The binder, an antibody Fv, covers a surface of helices and strands on a DUF3887 domain-containing protein from Acetobacteraceae. The helices present aromatic and aliphatic side chains along with lysines, while the strands mix hydrophobic and polar groups. All structures and outcomes here are computed rather than measured, with each effect on binding inferred from the interface of a modelled complex.

Target sequence: MKKLMCAGLTMAALTMVGLPAARAATSETALATTDMKQMLGAIAHPDYSAFVAPASDGFKASVDSKKFEAQAQIIDSKIPLAQPYSVKFITTQKVGQFINYIFEVTLHNGDQVLTSLNLDAGKVAGFHLL

Starting Fv: VH: QVQLVQSGAEVKKPGSSVKVSCKASGYTIRFYAISWVRQAPGQGLEYLGYIILGVGITNYNEKFKGRVTITADKSTSTAYMELSSLRSEDTAVYYCARRLGFLPPAGGLDVWGQGTMVTVSS VL: DVVMTQSPLSLPVTLGQPASISCRSSQSLEDLFGNNLLNWFQQRPGQSPRRLIYKASNRASGVPDRFSGSGSGTDFTLKISRVEAEDVGVYYCMQYFLQPHTFGQGTKLEIK

In silico complex, binder last:
Amino acid sequence: MKKLMCAGLTMAALTMVGLPAARAATSETALATTDMKQMLGAIAHPDYSAFVAPASDGFKASVDSKKFEAQAQIIDSKIPLAQPYSVKFITTQKVGQFINYIFEVTLHNGDQVLTSLNLDAGKVAGFHLL
Amino acid sequence: QVQLVQSGAEVKKPGSSVKVSCKASGYTIRFYAISWVRQAPGQGLEYLGYIILGVGITNYNEKFKGRVTITADKSTSTAYMELSSLRSEDTAVYYCARRLGFLPPAGGLDVWGQGTMVTVSS
Amino acid sequence: DVVMTQSPLSLPVTLGQPASISCRSSQSLEDLFGNNLLNWFQQRPGQSPRRLIYKASNRASGVPDRFSGSGSGTDFTLKISRVEAEDVGVYYCMQYFLQPHTFGQGTKLEIK
Repeated sequence: MKKLMCAGLTMAALTMVGLPAARAATSETALATTDMKQMLGAIAHPDYSAFVAPASDGFKASVDSKKFEAQAQIIDSKIPLAQPYSVKFITTQKVGQFINYIFEVTLHNGDQVLTSLNLDAGKVAGFHLL
Repeated sequence: QVQLVQSGAEVKKPGSSVKVSCKASGYTIRFYAISWVRQAPGQGLEYLGYIILGVGITNYNEKFKGRVTITADKSTSTAYMELSSLRSEDTAVYYCARRLGFLPPAGGLDVWGQGTMVTVSS
Repeated sequence: DVVMTQSPLSLPVTLGQPASISCRSSQSLEDLFGNNLLNWFQQRPGQSPRRLIYKASNRASGVPDRFSGSGSGTDFTLKISRVEAEDVGVYYCMQYFLQPHTFGQGTKLEIK
């Protein structure tokens, strides 16, 4: 429930370290990857309900449903997610009590952008295009 | 205290390359971004791109695509920016700047290097 | 690329008086969460830039409270409530919503 849990849609550099952890971290990595794919898809073909479905109540409250489609179209103008892309998990980064999952998104033209999300009790509590 | 220390000034001929280093000290985290920004004499600031240290992922301003290469050495906490096929209009002070983590992002570019003057002349 | 336009480009100000610098973007800088992803930087003569403001209105650590940022969408303002001698320099806005990050042309603040 932090007001500062917000998306950076462009160069939001991330620092730092995910620990390679046991199979539990692998299970959460699979969840985070599924959620990242769903949320990117909901930006690519704007769908507010699909975007917030994996998210916590605090996250849902932070995303203005009335502005979502317009904001997604602005994102698409620079990060063309409506075209085919791939998502690859890179690593995790622990920041305080949160674990950030960092992904490499390879766009149709071969350009790469970073994205991240964090989970709190299995729900997306933060989402960033880096 | 966190500092970014850059390599010294360079004088280059047109058509050559320059490689500027940026070493972070006083701060040892595994992943952070170093961005590169330049400033021609008497002019404004221009963004070149970044690298995420630790993972090596880069992003470049399209204006410089094919001429700029940003790399890093994790063991020395040093980022490098190489600009090839230099022209007189590449004469500028080149800055590195750090972006602190992403949670919650503080807007980036919170620590700047001292700048490296690169002069391109015949 | 997002075009950032500052005005004025030159700003002579009497010591102790307020100053106001405008920055306009060619498209909205508002992210999915309603944050406006705009920085203000100060570059004193002969120095590297220094961040003053992030997210359009948040002061960076160590920045005096006479500096304030405001605005949303495409129109943003940096205000200095009382200009001091050390405020001389060039001020830049920068959008960090979309890559590449882009800067305004700069506003040179001088004491008259």

Numbering is sequential along each chain. Binder residues carry VH or VL, and all others belong to the target. Each round modifies the reference, the best design so far.

At the start, VL L32 lies against I43, F51, F68 and I75, and VL F33 against F59, S62 and V63. VL E30 and VL D1 form salt bridges with K67 and K78, respectively. On the strand side, VH I52 and VH I57 share L114, and VH F102 meets the terminal L130.

## Round 1: VH R30W and VL N35Y

Replacing VH R30 with tryptophan and VL N35 with tyrosine is predicted to destabilize the complex severely. In the reference, the CDR-H1 arginine rests on M16 and the CDR-L1 asparagine has no consistent partner. The variant cannot be placed reliably on the target, so contacts cannot show whether one bulky ring or both are responsible. Neither is kept.

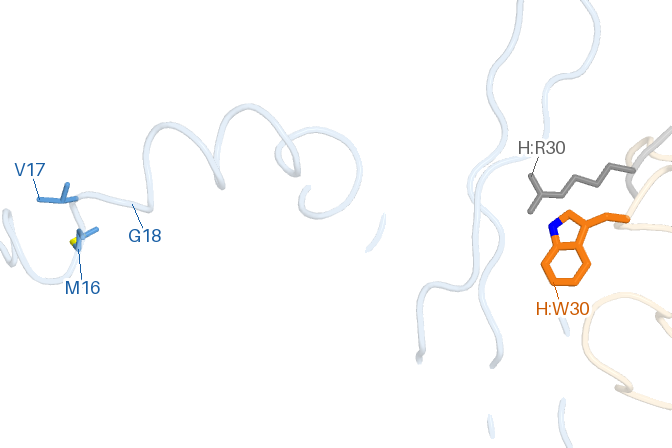
VH R30W is shown with the old side chain gray, the new one orange, and target M16, V17 and G18 blue. Dashes in these pictures mark polar contacts in a single prediction; the text goes by what most predictions agree on, which may be fewer bonds.

## Round 2: VH N59T

VH N59T leaves predicted stability essentially unchanged. The pose moves, but neither asparagine nor threonine engages the target steadily from this CDR-H2 site, which may explain the indifference. The starting design remains the reference.

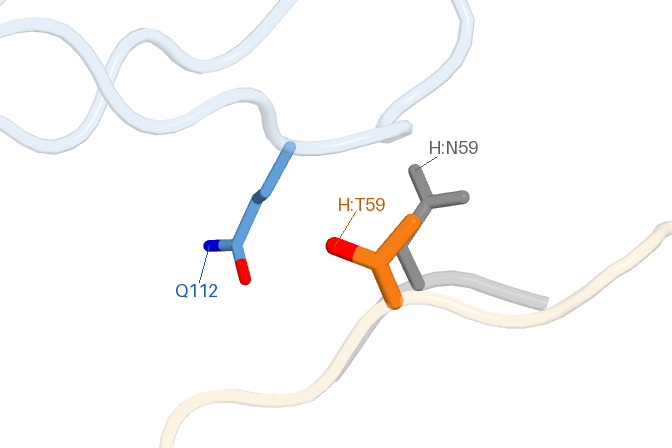
VH N59T is shown with target Q112.

## Round 3: VH G101V and VL F97L

Together, VH G101V and VL F97L are predicted neither to stabilize nor to destabilize the complex. In CDR-H3, valine grazes Q93, N100 and L130, where glycine had no lasting contact. In CDR-L3, the smaller leucine only brushes I74, which the phenylalanine covered. As the pose adjusts, VH F102 gains V95 and VH K65 loses a salt bridge with D111. Gains and losses may cancel, and the pair is dropped.

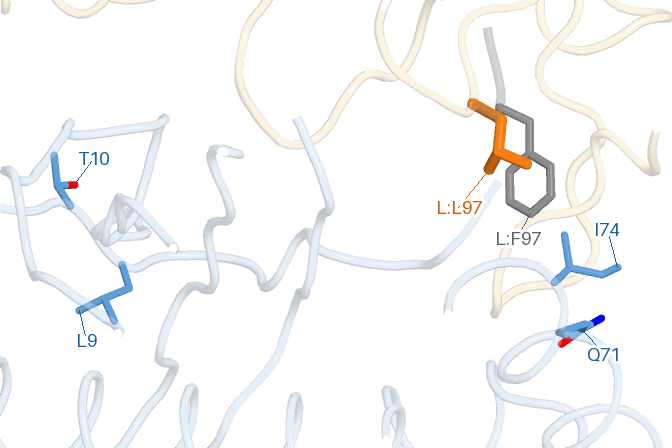
VL F97L appears with target Q71 and I74.

## Round 4: VH F102Y and VL Y96H

With VH F102Y and VL Y96H, the modelled complex is about as stable as before. The CDR-H3 tyrosine keeps L130 and adds I102 and L114, but the altered pose lacks the salt bridge from VH K65 to D111. VL position 96 has no regular partner in either form. Broader packing brings no net benefit, so the reference stands.

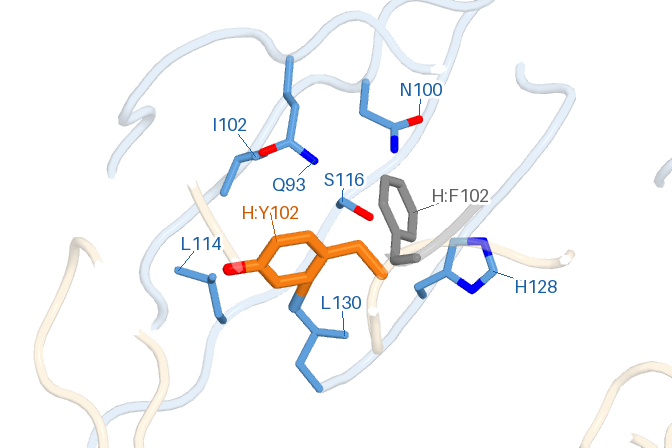
VH F102Y is drawn among target residues including I102, L114 and L130.

## Round 5: VH S35F and VL H101Y

The prediction for VH S35F with VL H101Y is no appreciable change. These CDR-H1 and CDR-L3 positions lack steady target contacts before and after, although the pose moves. The larger side chains apparently find nothing to hold, and neither carries forward.

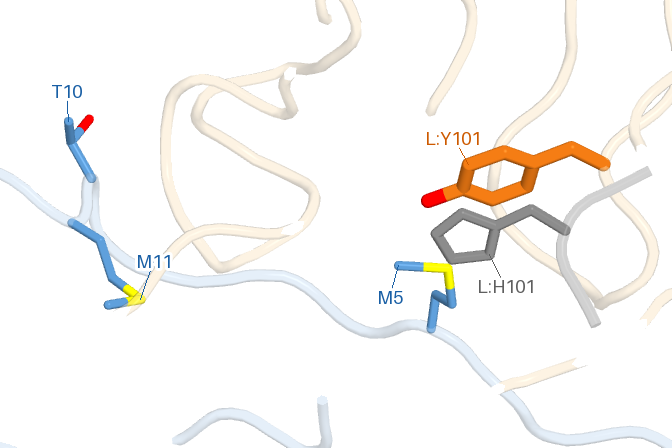
VL H101Y is shown with target M5, T10 and M11.

## Round 6: VL N35I and VL Q99M

Combining VL N35I and VL Q99M has a neutral predicted effect. The isoleucine, like the asparagine, makes no persistent contact. At VL position 99 in CDR-L3, a glancing contact with K78 becomes a backbone hydrogen bond, which may reflect the shifted pose more than methionine's chemistry. The reference is unchanged.

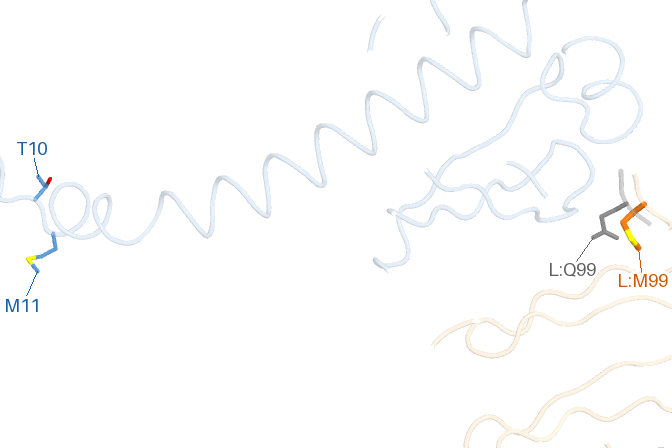
VL Q99M appears with target T10 and M11.

## Round 7: VH L103E and VL L29V

VH L103E with VL L29V is predicted to stabilize the complex, and both enter the reference. The CDR-H3 leucine only skimmed N100 and H128, and the glutamate has no steady partner. Nor does VL position 29, before or after. In the new pose, VH F102 picks up Q93, while VL D1 loses its salt bridge with K78.

These contacts do not explain the gain. Glutamate may suit a largely exposed site, or valine may adjust CDR-L1, but their effects cannot be separated.

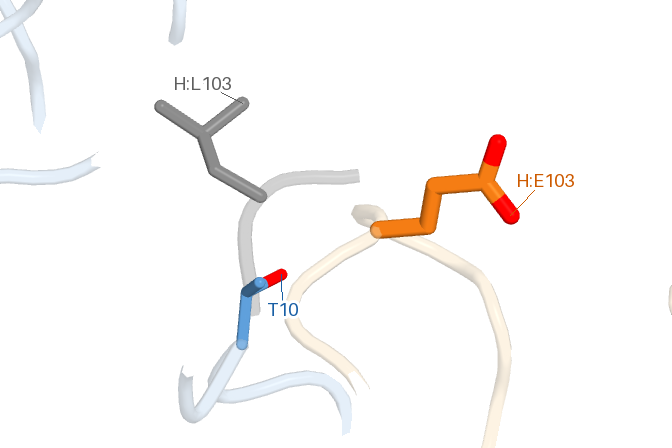
VH L103E is shown with target T10, the old binder overlaid on the new pose.

## Round 8: VH F102Y

On its own, VH F102Y makes little difference to predicted stability. The ring trades Q93 for V95 as the binder moves, while VH V55 leaves I90 and VL F33 leaves S62. As in round 4, the added hydroxyl offers no evident advantage, and phenylalanine stays.

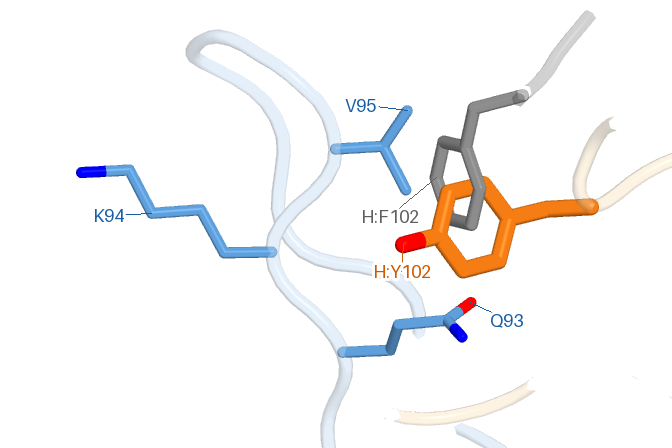
VH F102Y appears with target Q93, K94 and V95, the old binder superposed on the new pose.

## Round 9: VH F102V

Shrinking the same residue with VH F102V is also predicted to be neutral. Valine contacts L130 instead of Q93. The repositioned binder gains contacts at Q112, Q71 and I74, but VH V55 loses I90 and VL L32 loses I43 and F51. A ring seems dispensable at this site, though valine does not displace the reference.

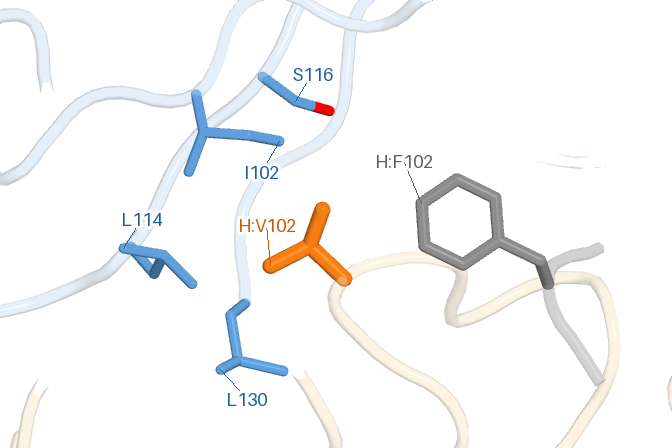
VH F102V is drawn with target I102, L114, S116 and L130, the old binder laid over the new pose.

## Round 10: VL F33Y

VL F33Y yields a complex of similar predicted stability. Tyrosine retains F59, S62 and V63, adds H128, and exchanges packing against F127 for a hydrogen bond to its backbone. With the pose shift, VL D1 regains K78 and VL D31 makes a backbone hydrogen bond to Q71, but VL L32 loses I43. The polar gains may be offset by lost packing or the cost of shedding water. Tyrosine is not adopted.

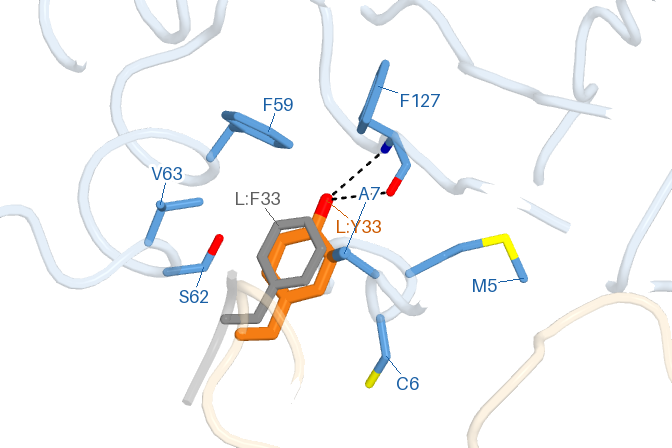
VL F33Y is shown with target F59, S62, V63 and F127.

## Round 11: VH I52V and VH G101P

Introducing VH I52V and VH G101P is predicted to stabilize the complex, giving a new reference. The shorter CDR-H2 valine still reaches L114, and proline rests on L130, where glycine had no steady contact. VH Y50 and VH R99 also close on L130 and VH I57 gains Q112, while VH V55 gives up I90 and VH F102 gives up Q93.

Proline restricts the backbone and offers a nonpolar ring, so it may hold CDR-H3 in a useful shape. Valine could equally help the binder settle, and neither is tested alone.

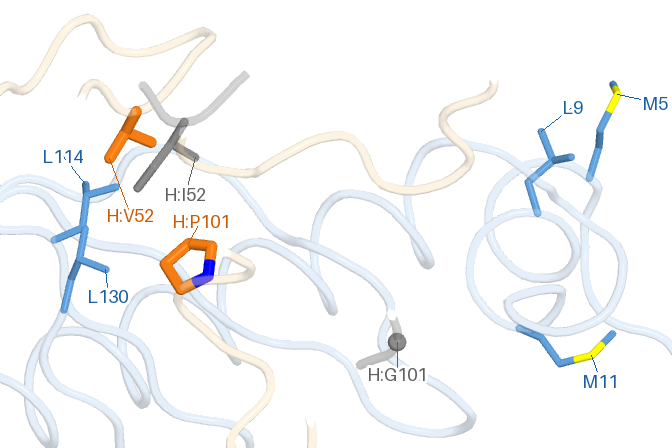
VH I52V and VH G101P appear with target residues including L114 and L130.

## Round 12: VL L32M

The single replacement VL L32M is predicted to destabilize the complex. Methionine keeps F51, F68 and Q71 but loses I43 and I75, suggesting that branched leucine fills this helical pocket better than a flexible, unbranched chain. Elsewhere, L130 loses VH Y50 and VH R99 and gains VH F102. Leucine is retained.

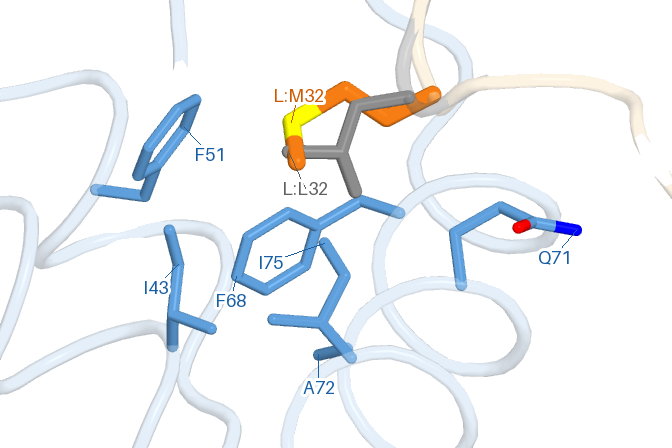
VL L32M is drawn with target I43, F51, F68, Q71 and I75.

## Round 13: VL F33Q

Changing VL F33 to glutamine is predicted to stabilize the complex, and it joins the reference. Glutamine keeps F59, surrenders the ring's packing against S62, V63 and F127, and hydrogen-bonds to the F127 backbone. VH F102 gains L130 and a backbone hydrogen bond to N100, and VL D1 pairs with K78. Meanwhile, VH Y50 and VH R99 leave L130, and VL E30 loses its backbone bond to Q71.

Tyrosine also bonded to the F127 backbone in round 10, on an earlier reference, without benefit. The advantage may therefore lie in making that bond with a slimmer, more flexible side chain.

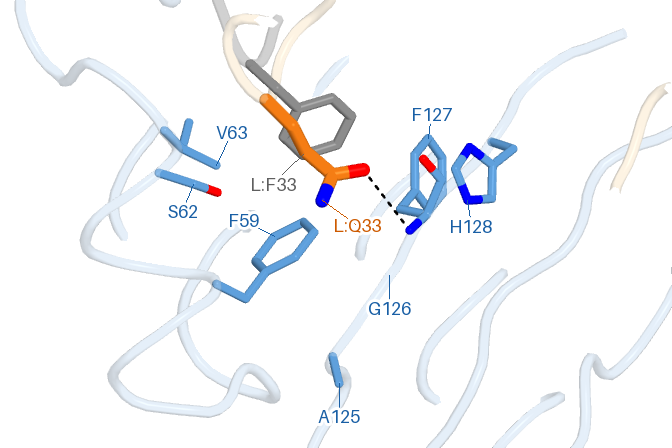
VL F33Q is shown with target F59, S62, V63 and F127.

## Round 14: VL L32I and VL Q99W

The pair VL L32I and VL Q99W is predicted to destabilize the complex and is set aside. Isoleucine stays in the hydrophobic pocket, swapping Q71 for V63. Tryptophan makes a backbone hydrogen bond to K78, which glutamine only brushed, but VL D1 loses its salt bridge to that lysine. VH P105 gains H128. Either the altered branching or the large indole could be responsible.

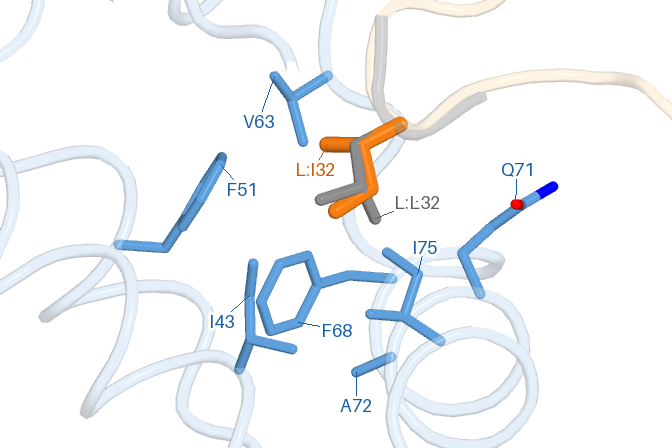
VL L32I appears with target I43, F51, V63, F68, Q71 and I75.

## Round 15: VH P104E and VL Q33F

VH P104E, combined with the reversion VL Q33F, is predicted to destabilize the complex, so the reference holds. Phenylalanine recovers its packing against S62, V63 and F127 but cannot make the side-chain hydrogen bond. In CDR-H3, proline lightly touched V95 and H128, whereas glutamate grazes only H128. VH F31 gains Q93. The result agrees with round 13, although losing proline's rigidity may contribute.

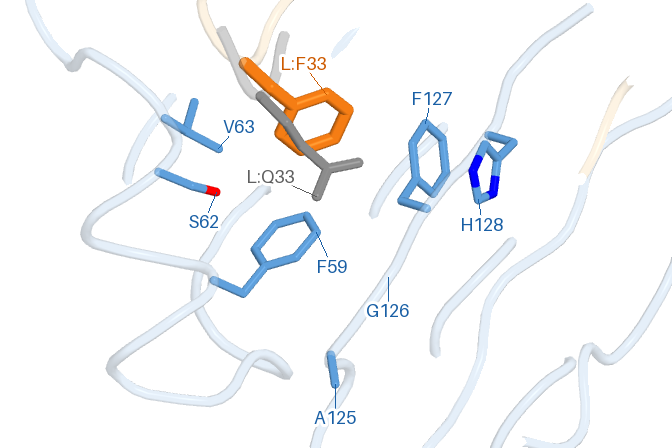
VL Q33F is drawn with target F59, S62, V63 and F127.

## The resulting design

The best design is the reference from round 13, which carries VH I52V, VH G101P, VH L103E, VL L29V and VL F33Q. Its complex is predicted to be far more stable than the starting one, and its interface is modelled with confidence.

Final Fv: VH: QVQLVQSGAEVKKPGSSVKVSCKASGYTIRFYAISWVRQAPGQGLEYLGYIVLGVGITNYNEKFKGRVTITADKSTSTAYMELSSLRSEDTAVYYCARRLPFEPPAGGLDVWGQGTMVTVSS VL: DVVMTQSPLSLPVTLGQPASISCRSSQSVEDLQGNNLLNWFQQRPGQSPRRLIYKASNRASGVPDRFSGSGSGTDFTLKISRVEAEDVGVYYCMQYFLQPHTFGQGTKLEIK

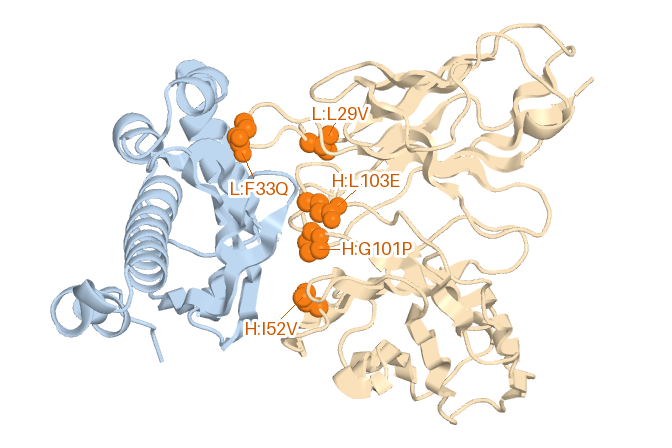
The final complex has the target in pale blue, the binder in pale orange, and side chains that differ from the start as orange spheres.

## What the target wants

On the helices, the predictions favor leucine at VL 32, seated among I43, F51, F68, Q71 and I75. Beside it they favor glutamine at VL 33, a slender hydrogen-bonding group that spans F59 and the F127 backbone. Hydrophobic VL F97 and VL L98 cover I75 and I74, while acidic VL E30 and VL D1 pair with K67 and K78, though these charges are never tested directly.

On the strands, the favored design is largely hydrophobic. VH F31 covers I90, T91 and I102, VH V52 and VH I57 share L114, and VH F102 reaches I102, L114 and L130, with tyrosine or valine tolerated there in earlier references. VH V52 with VH P101, and VH E103 with VL V29, are supported only as pairs and are best kept together.

The predictions argue against methionine at VL 32, a return to phenylalanine at VL 33, VL L32I with VL Q99W, and especially VH R30W with VL N35Y. Adding bulk where there is no steady contact brings no predicted gain in itself, so side chains are better chosen for fit than for size.